# Editing a minibinder against a Legionella metallo-endopeptidase

The target is an ImmA/IrrE family metallo-endopeptidase from Legionella pneumophila.

Target sequence: MRSNGFKVPPLSTETIYSTANEIRKRLHPSTSHFIDIVRVLEINLPLLIPEFVFEVCSVDELSNDHGRTYPEQMRIQIREDVYERAILGQGRDRFTLAHELGHLVLHPSVPFTHNTTNTSNMKIYENSEWQADTFASAFLMPDELIKDCINIEGIVRRCKVSISAAKVRSLRK

Starting binder: MKVSPDELFRILIKKVREKGLTLDEVKNDYGFKPESLEEFKNFLVKIAKEGGVKPEFVQLSDEELERLYRRMKRYLPWKFE

This is the structural model for those sequences.
């Protein structure tokens, strides 16, 4: 679980799923079940949206952050080691990339208001990190790909995600 | 003054979009397969000039150059292979 997150207007699971499916179709019109999220961010999205900037940053630049999204700048930054592992097919790192895409899509105007240090009053549907995780889950594991999977391992294999991500997704079917 | 690897990659993508080409078609237009990092660097200097960046600002370390080569190679397959 990513720490804290920001309070944003609430979104239902259904709304996030619908949004993720629409974005996936725009960025990956093929019926292929595997989506190359690295290619999506590095090639497909920049071709579709000229203002979009994808950056691969050093560990020193991002420190403990695996990635950062600046929606007002149409910019996503990914830490170099995360980028390299995502290319190698590591499910956790591929999920991180999809998570940052979720921020870009769902959080185009993060409120300027100060970060609240007390997130205990924030409902789950108002949590920016939960929303981005939910987007990433649906983006990498759309219903059409997973409805025929017999078990968690089938989802992992077909969508190239971690076991924990596949478990969470399967519980929400 | 240093041009980042990401800036060079963005210049290539802009050229692809401006020409209305796929990456395979852009590859064919350039007709290149670098056989060394130096040949790849010469290609990057050409890309930088087309993007309005002075060649002397292409100051990539060997590590940066090799990483950028691997990134581009994923999308610009060589003629042989």
């Amino acid at each position: 679980m990513r720490s804290n997150g920001f309070k944003v207007p609430p979104l239902s699971t259904e709304t996030i799923y619908s949004t993720a499916n629409e974005i996936r179709k725009r960025l990956h019109p093929s019926t292929s079940h595997f989506i190359d999220i690295v290619r999506v961010l590095e090639i497909n999205l920049p071709l579709l949206i000229p203002e979009f900037v994808f950056e691969v940053c050093s560990v020193d630049e991002l420190s403990n952050d695996h990635g950062r999204t600046y929606p007002e700048q149409m910019r996503i930054q990914i830490r170099e080691d995360v980028y390299e592992r995502a290319i190698l097919g590591q499910g956790r790192d591929r999920f991180t990339l999809a998570h940052e895409l979720g921020h870009l899509v769902l959080h185009p105007s993060v409120p300027f208001t100060h970060n609240t240090t007390n997130t205990s009053n924030m409902k789950i549907y108002e949590n920016s990190e939960w929303q981005a995780d939910t987007f990433a889950s649906a983006f990498l594991m759309p219903d059409e790909l997973i409805k025929d999977c017999i078990n968690i391992e089938g989802i992992v294999r077909r969508c190239k995600v971690s076991i924990s991500a596949a478990k969470v997704r399967s519980l929400r079917k | 003054m240093k041009v980042s690897p990401d800036e060079l990659f963005r210049i290539l993508i802009k050229k692809v979009r401006e020409k209305g080409l796929t990456l395979d078609e852009v590859k064919n237009d350039y007709g290149f397969k670098p056989e060394s990092l130096e040949e790849f660097k010469n290609f990057l200097v050409k890309i930088a000039k087309e993007g309005g960046v002075k060649p002397e600002f292409v100051q990539l370390s060997d590590e940066e150059l090799e990483r950028l080569y691997r990134r581009m190679k994923r999308y610009l397959p060589w003629k042989f292979e």

All structures here are predicted, and every verdict on binding is computed from their interfaces, not measured.

## Round 1: L23Q, R67L

Together, L23Q and R67L are predicted to weaken binding sharply. In the starting design, L23 on helix 2 rests against target I43, and R67 on helix 4 forms a salt bridge with target E80. Glutamine makes the first site polar and leucine removes the charge from the second. No reliable pose emerges, so the starting design stays the parent.

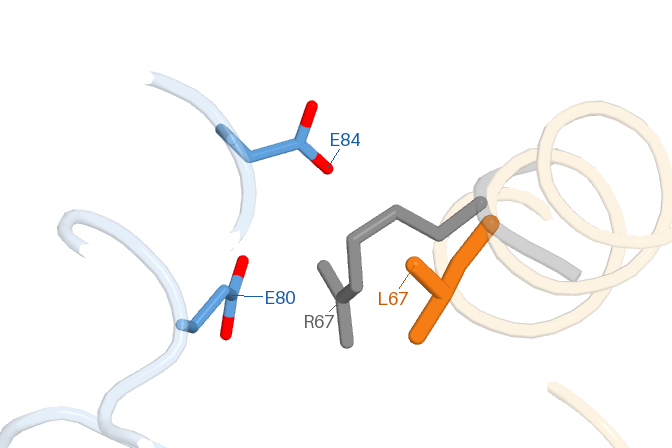
R67L near target E80 and E84, overlaid on the parent's pose, with the old side chain gray, the new one orange and target residues blue. Only one of the repeated predictions is pictured each time, with dashes for its possible hydrogen bonds; the text follows the consensus of the predictions, so the two can differ.

## Round 2: R10L, R17Q, Y75P

With R10L, R17Q and Y75P, predicted binding is reduced. The parent's helix 1 arginines, R10 and R17, touch target V53 and P50 respectively. Its Y75 lies across target R39, E42 and I43 and hydrogen-bonds to E42. Proline removes that ring and may distort helix 4, though the uncertain pose leaves the cause open.

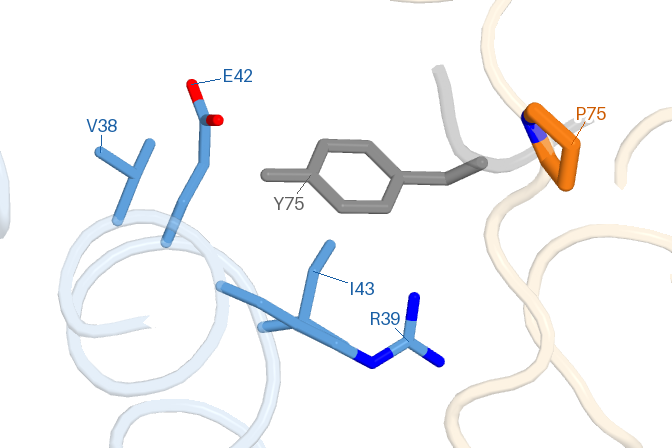
Y75P overlaid on the parent's pose, beside target V38, R39, E42 and I43.

## Round 3: F9R, R10Y, R71N

F9R, R10Y and R71N leave predicted binding greatly reduced. Binder F9 covers target E42 and I43, while binder R71 pairs with E42 and hydrogen-bonds to target Y83. Asparagine is shorter and neutral, and arginine at 9 puts charge beside a hydrophobic residue. Either could hurt, as could the tyrosine, but the variant cannot be placed confidently.

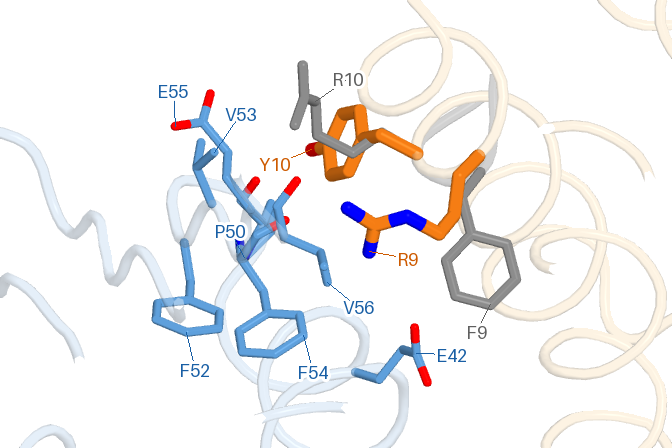
F9R and R10Y overlaid on the parent's pose, near target E42, P50 and F52 through V56.

## Round 4: I13V, R67V

The pair I13V and R67V is predicted to weaken binding severely. I13 on helix 1 sits against a hydrophobic patch of target I43, P46 and L47, and valine is one carbon smaller. R67V gives up the charge facing target E80, as R67L did. Again there is no dependable pose.

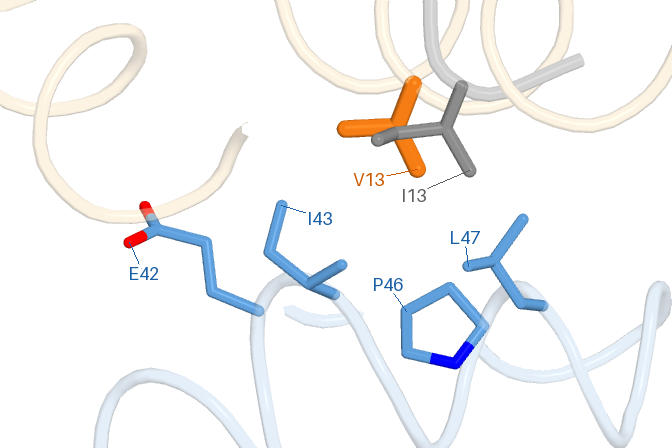
I13V overlaid on the parent's pose, facing target E42, I43, P46 and L47.

## Round 5: R17Q, R67E, Y75K

Predicted binding is much reduced by R17Q, R67E and Y75K. Glutamate at 67 would face target E80 with the same charge, and lysine at 75 would trade an aromatic ring for a positive charge near target R39. Repulsion is plausible at both sites, but without a settled pose it remains an inference.

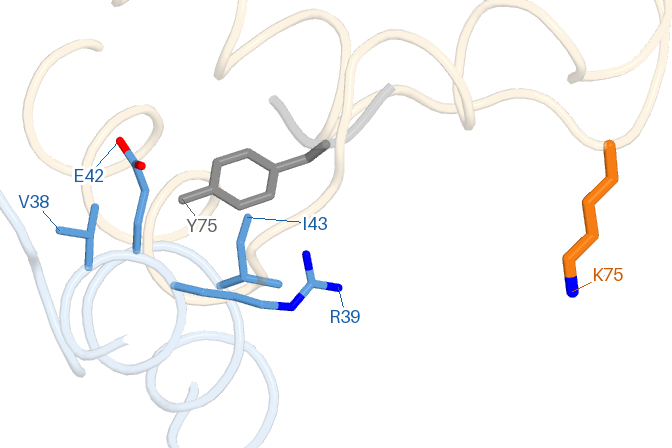
Y75K overlaid on the parent's pose, next to target V38, R39, E42 and I43.

## Round 6: V16I, K33D, Y75F

V16I, K33D and Y75F are predicted to weaken binding substantially. Binder V16 touches target L47, and loop residue K33 has no lasting contact. Phenylalanine keeps the ring at 75 but lacks the hydroxyl, the likely hydrogen-bond partner of target E42. That loss may matter, though the pose is unreliable and no edit is isolated.

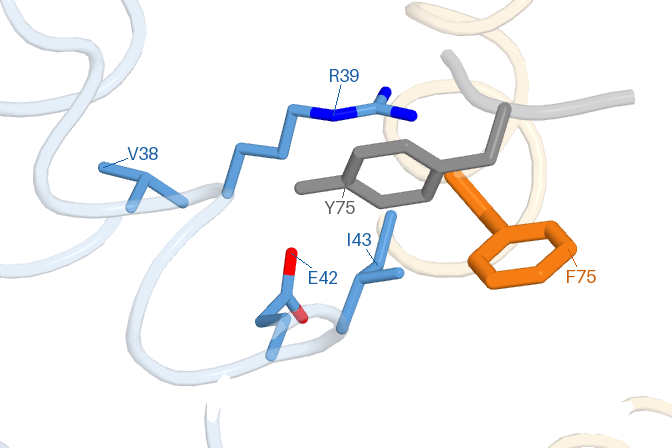
Y75F with target V38, R39, E42 and I43.

## Round 7: I13E, R70G

Combining I13E with R70G leaves predicted binding heavily reduced. Glutamate brings a charge to the target's hydrophobic I43, P46 and L47. Binder R70 only grazes target E84, but glycine could loosen helix 4, which carries many of the contacts. The model finds no convincing placement.

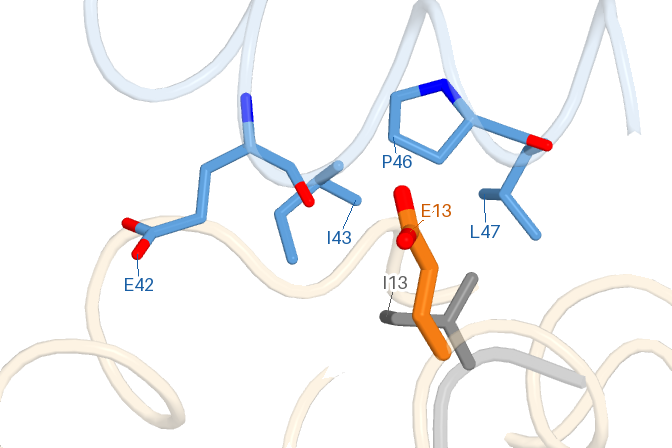
I13E overlaid on the parent's pose, opposite target E42, I43, P46 and L47.

## Round 8: L12A, I13V, F32E

Predicted binding is reduced with L12A, I13V and F32E. Of these binder positions, only 13 consistently touches the target. Replacing the large hydrophobic L12 and F32 might disturb the binder's own packing, adding to any cost of the smaller valine. The pose is uncertain, and the starting design is still the parent.

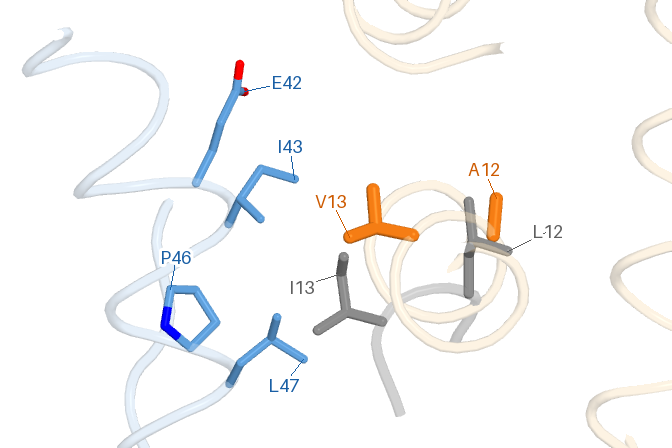
I13V and L12A with target E42, I43, P46 and L47.

## Round 9: D6N, K27I

D6N and K27I are predicted to strengthen binding. On helix 1, N6 keeps the aspartate's contact with target E55 and a hydrogen bond to the target V56 backbone. Removing a negative charge beside E55 is a plausible benefit, although K27I, away from the interface, may contribute.

Binder R10 gains a salt bridge with E55, and binder R71 and R74 gain contact with target V56 and V38 respectively. R71 loses its hydrogen bond to target Y83. This variant becomes the parent.

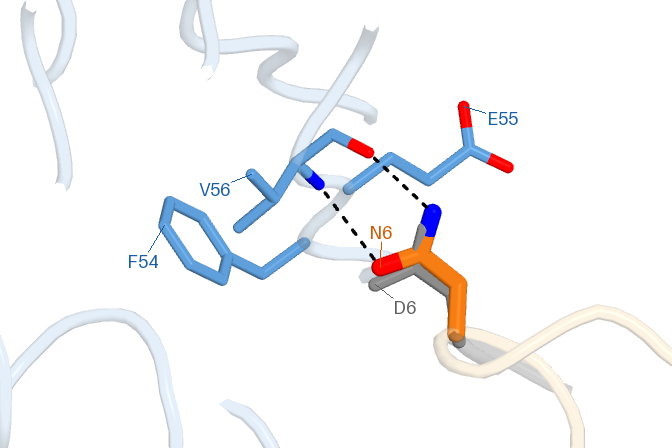
D6N beside target F54, E55 and V56.

## Round 10: R10N, N42K

After R10N and N42K, predicted binding is essentially unchanged. Asparagine at 10 gives up the salt bridge with target E55 and only brushes target V53 and F54, suggesting that the bridge is dispensable. Binder position 42, on helix 3, stays clear of the target. Neither edit is kept.

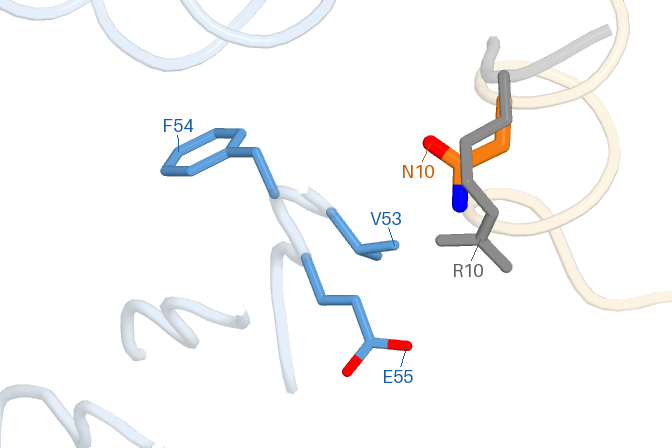
R10N near target V53, F54 and E55.

## Round 11: R71A, R74N, Y75M

R71A, R74N and Y75M are predicted to weaken binding drastically. Binder R71 and R74 form salt bridges with target E42 and D36 respectively, and Y75 hydrogen-bonds to E42. Helix 4 loses two charges and a ring along one face, which probably explains why no credible pose remains.

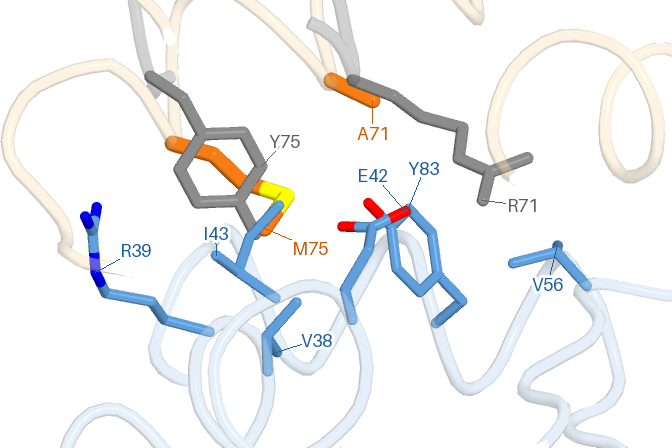
Y75M and R71A overlaid on the parent's pose, among target V38, R39, E42, I43, V56 and Y83.

## Round 12: I11A, P77E, K79Y

With I11A, P77E and K79Y, predicted binding is greatly improved. The new side chains' contacts explain little: A11 and E77 have no steady ones, and Y79 just grazes target I43.

The pose shifts, however. Binder W78 gains contact with target V38, R71 hydrogen-bonds to the target F54 backbone, and R74 hydrogen-bonds to target Y83. Meanwhile binder I13 leaves target P46 and L47, and binder V16 also leaves L47. Replacing proline may let the end of helix 4 settle against the target, but the three edits are not separated. All carry forward into the new parent.

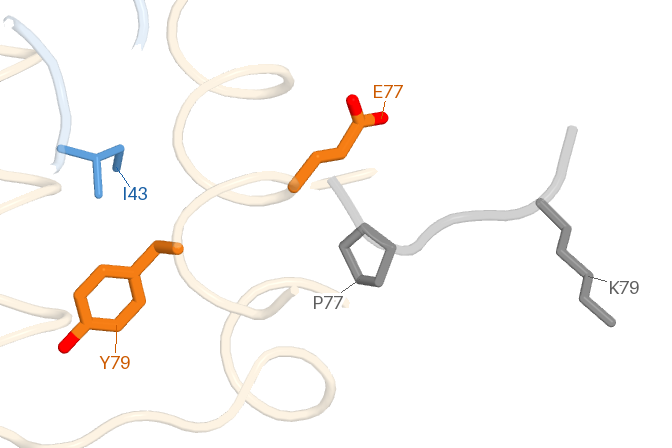
K79Y and P77E near target I43, with the old binder overlaid on the new pose.

## Round 13: N6T, R70W, Y79R

N6T, R70W and Y79R leave predicted binding sharply reduced. T6 still touches target E55 but loses the hydrogen bond to the target V56 backbone. W70 loses the salt bridge that the parent's R70 now makes with target E84, while R79 grazes target I43 as tyrosine did. Binder R10 also releases E55, but round 10 tolerated that, so positions 6 and 70 are likelier causes.

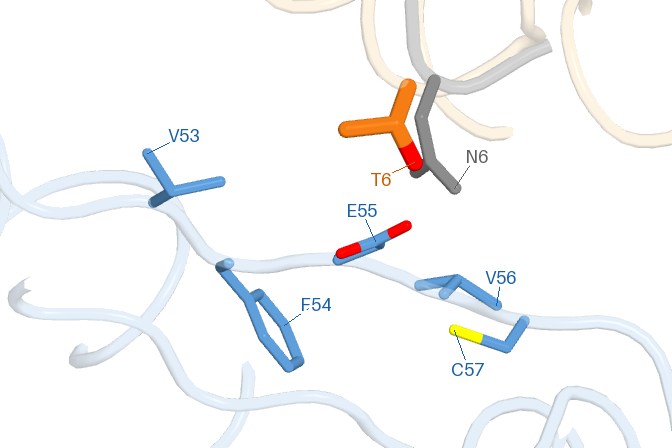
N6T alongside target V53 through C57.

## Round 14: K15V, D62E

K15V and D62E leave predicted binding about the same. These positions, on helices 1 and 4, have no persistent target contact before or after, which fits the neutral result. The parent stays.

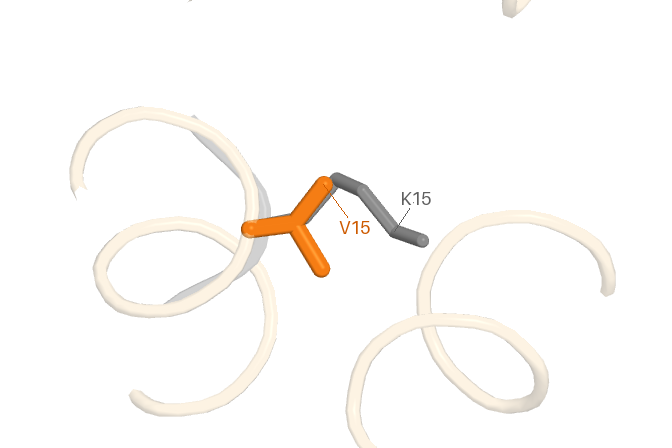
K15V, with no target residue close enough to show.

## Round 15: L23E, N42K

Predicted binding is effectively unchanged by L23E and N42K. Binder L23 no longer rests on target I43 in this parent, which may be why a charge is tolerated, and binder position 42 remains out of contact. Binder R74 loses its hydrogen bond to target Y83 at no apparent cost. The edits are dropped.

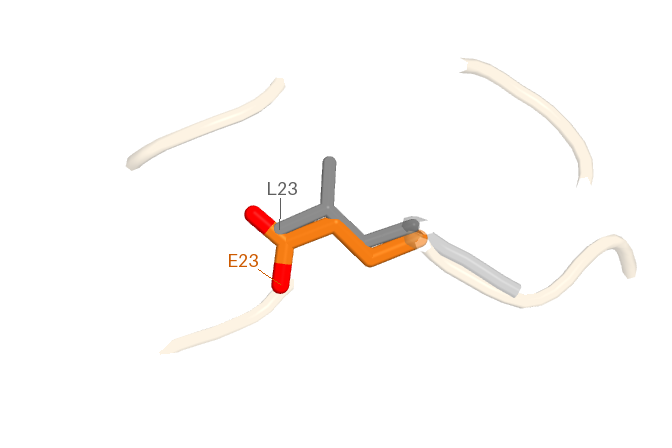
L23E, too far from the target for any of its residues to appear.

## Round 16: N6S, R10T, R70I

The set N6S, R10T and R70I is predicted to weaken binding considerably, and the pose moves. S6 hydrogen-bonds to the target backbone at F54 instead of V56, T10 loses the salt bridge with target E55, and I70 loses the one with target E84. As in round 13, positions 6 and 70 change together, so their effects cannot be told apart.

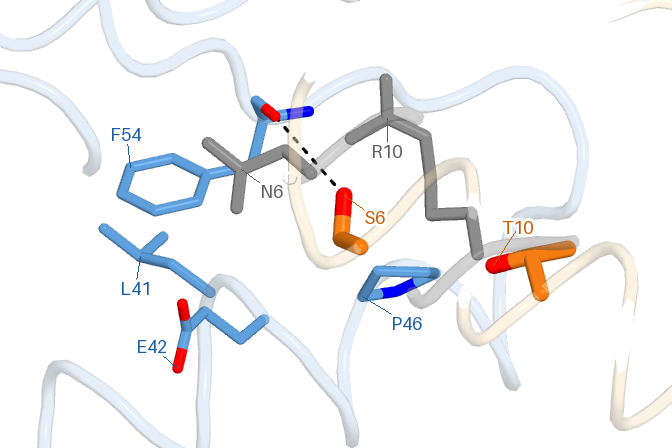
N6S and R10T near target L41, E42, P46 and F54, with the old binder overlaid on the new pose.

## Round 17: R10N, V16I

With R10N and V16I, predicted binding holds roughly steady. The parent's R10 pairs with target E55 but also sits near the positive target R75, so losing attraction and repulsion together may balance out. N10 only skims target V53, and binder position 16 has no regular contact either way. The parent is retained.

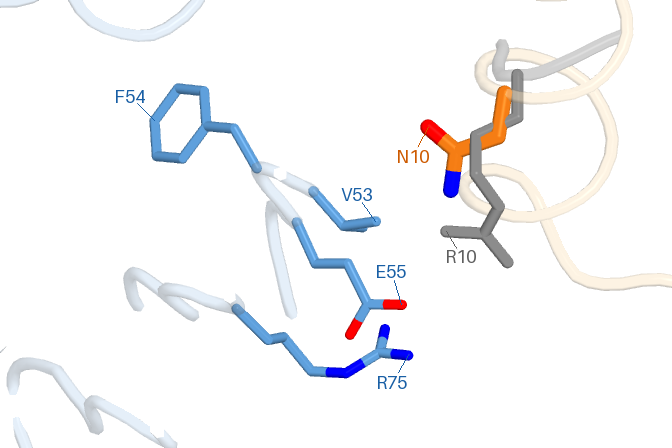
R10N with target V53, F54, E55 and R75.

## What this target wants from a binder

The best design comes from round 12. It carries D6N, I11A, K27I, P77E and K79Y, with a confidently modelled interface and much improved predicted binding over the start.

Final binder: MKVSPNELFRALIKKVREKGLTLDEVINDYGFKPESLEEFKNFLVKIAKEGGVKPEFVQLSDEELERLYRRMKRYLEWYFE

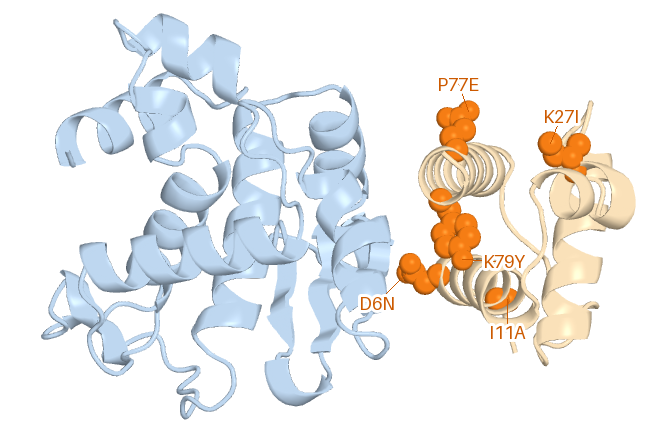
The final complex, with the target pale blue, the binder pale orange and side chains that differ from the start as orange spheres.

The predictions favor an arginine-rich helix 4 facing the target's acidic helical residues: binder R67 with target E80, R70 with E84, and R71 with E42. Binder R74 lies against target Y83 and I87, and binder E81 pairs with target R39.

They also favor aromatic side chains over the target helix spanning V38 to I43. Binder F9 meets E42, Y75 meets I43, and W78 covers V38, R39, E42 and I43. At binder position 6, the favored choice is asparagine, neutral beside target E55 and hydrogen-bonded to the V56 backbone.

Avoid stripping the helix 4 arginines, replacing F9 or Y75, or swapping N6 for serine or threonine. All such variants have reduced predicted binding, though always with other edits present. In the final pose, the predictions tolerate asparagine at binder position 10 and the substitutions tried at 15, 16, 23, 42 and 62.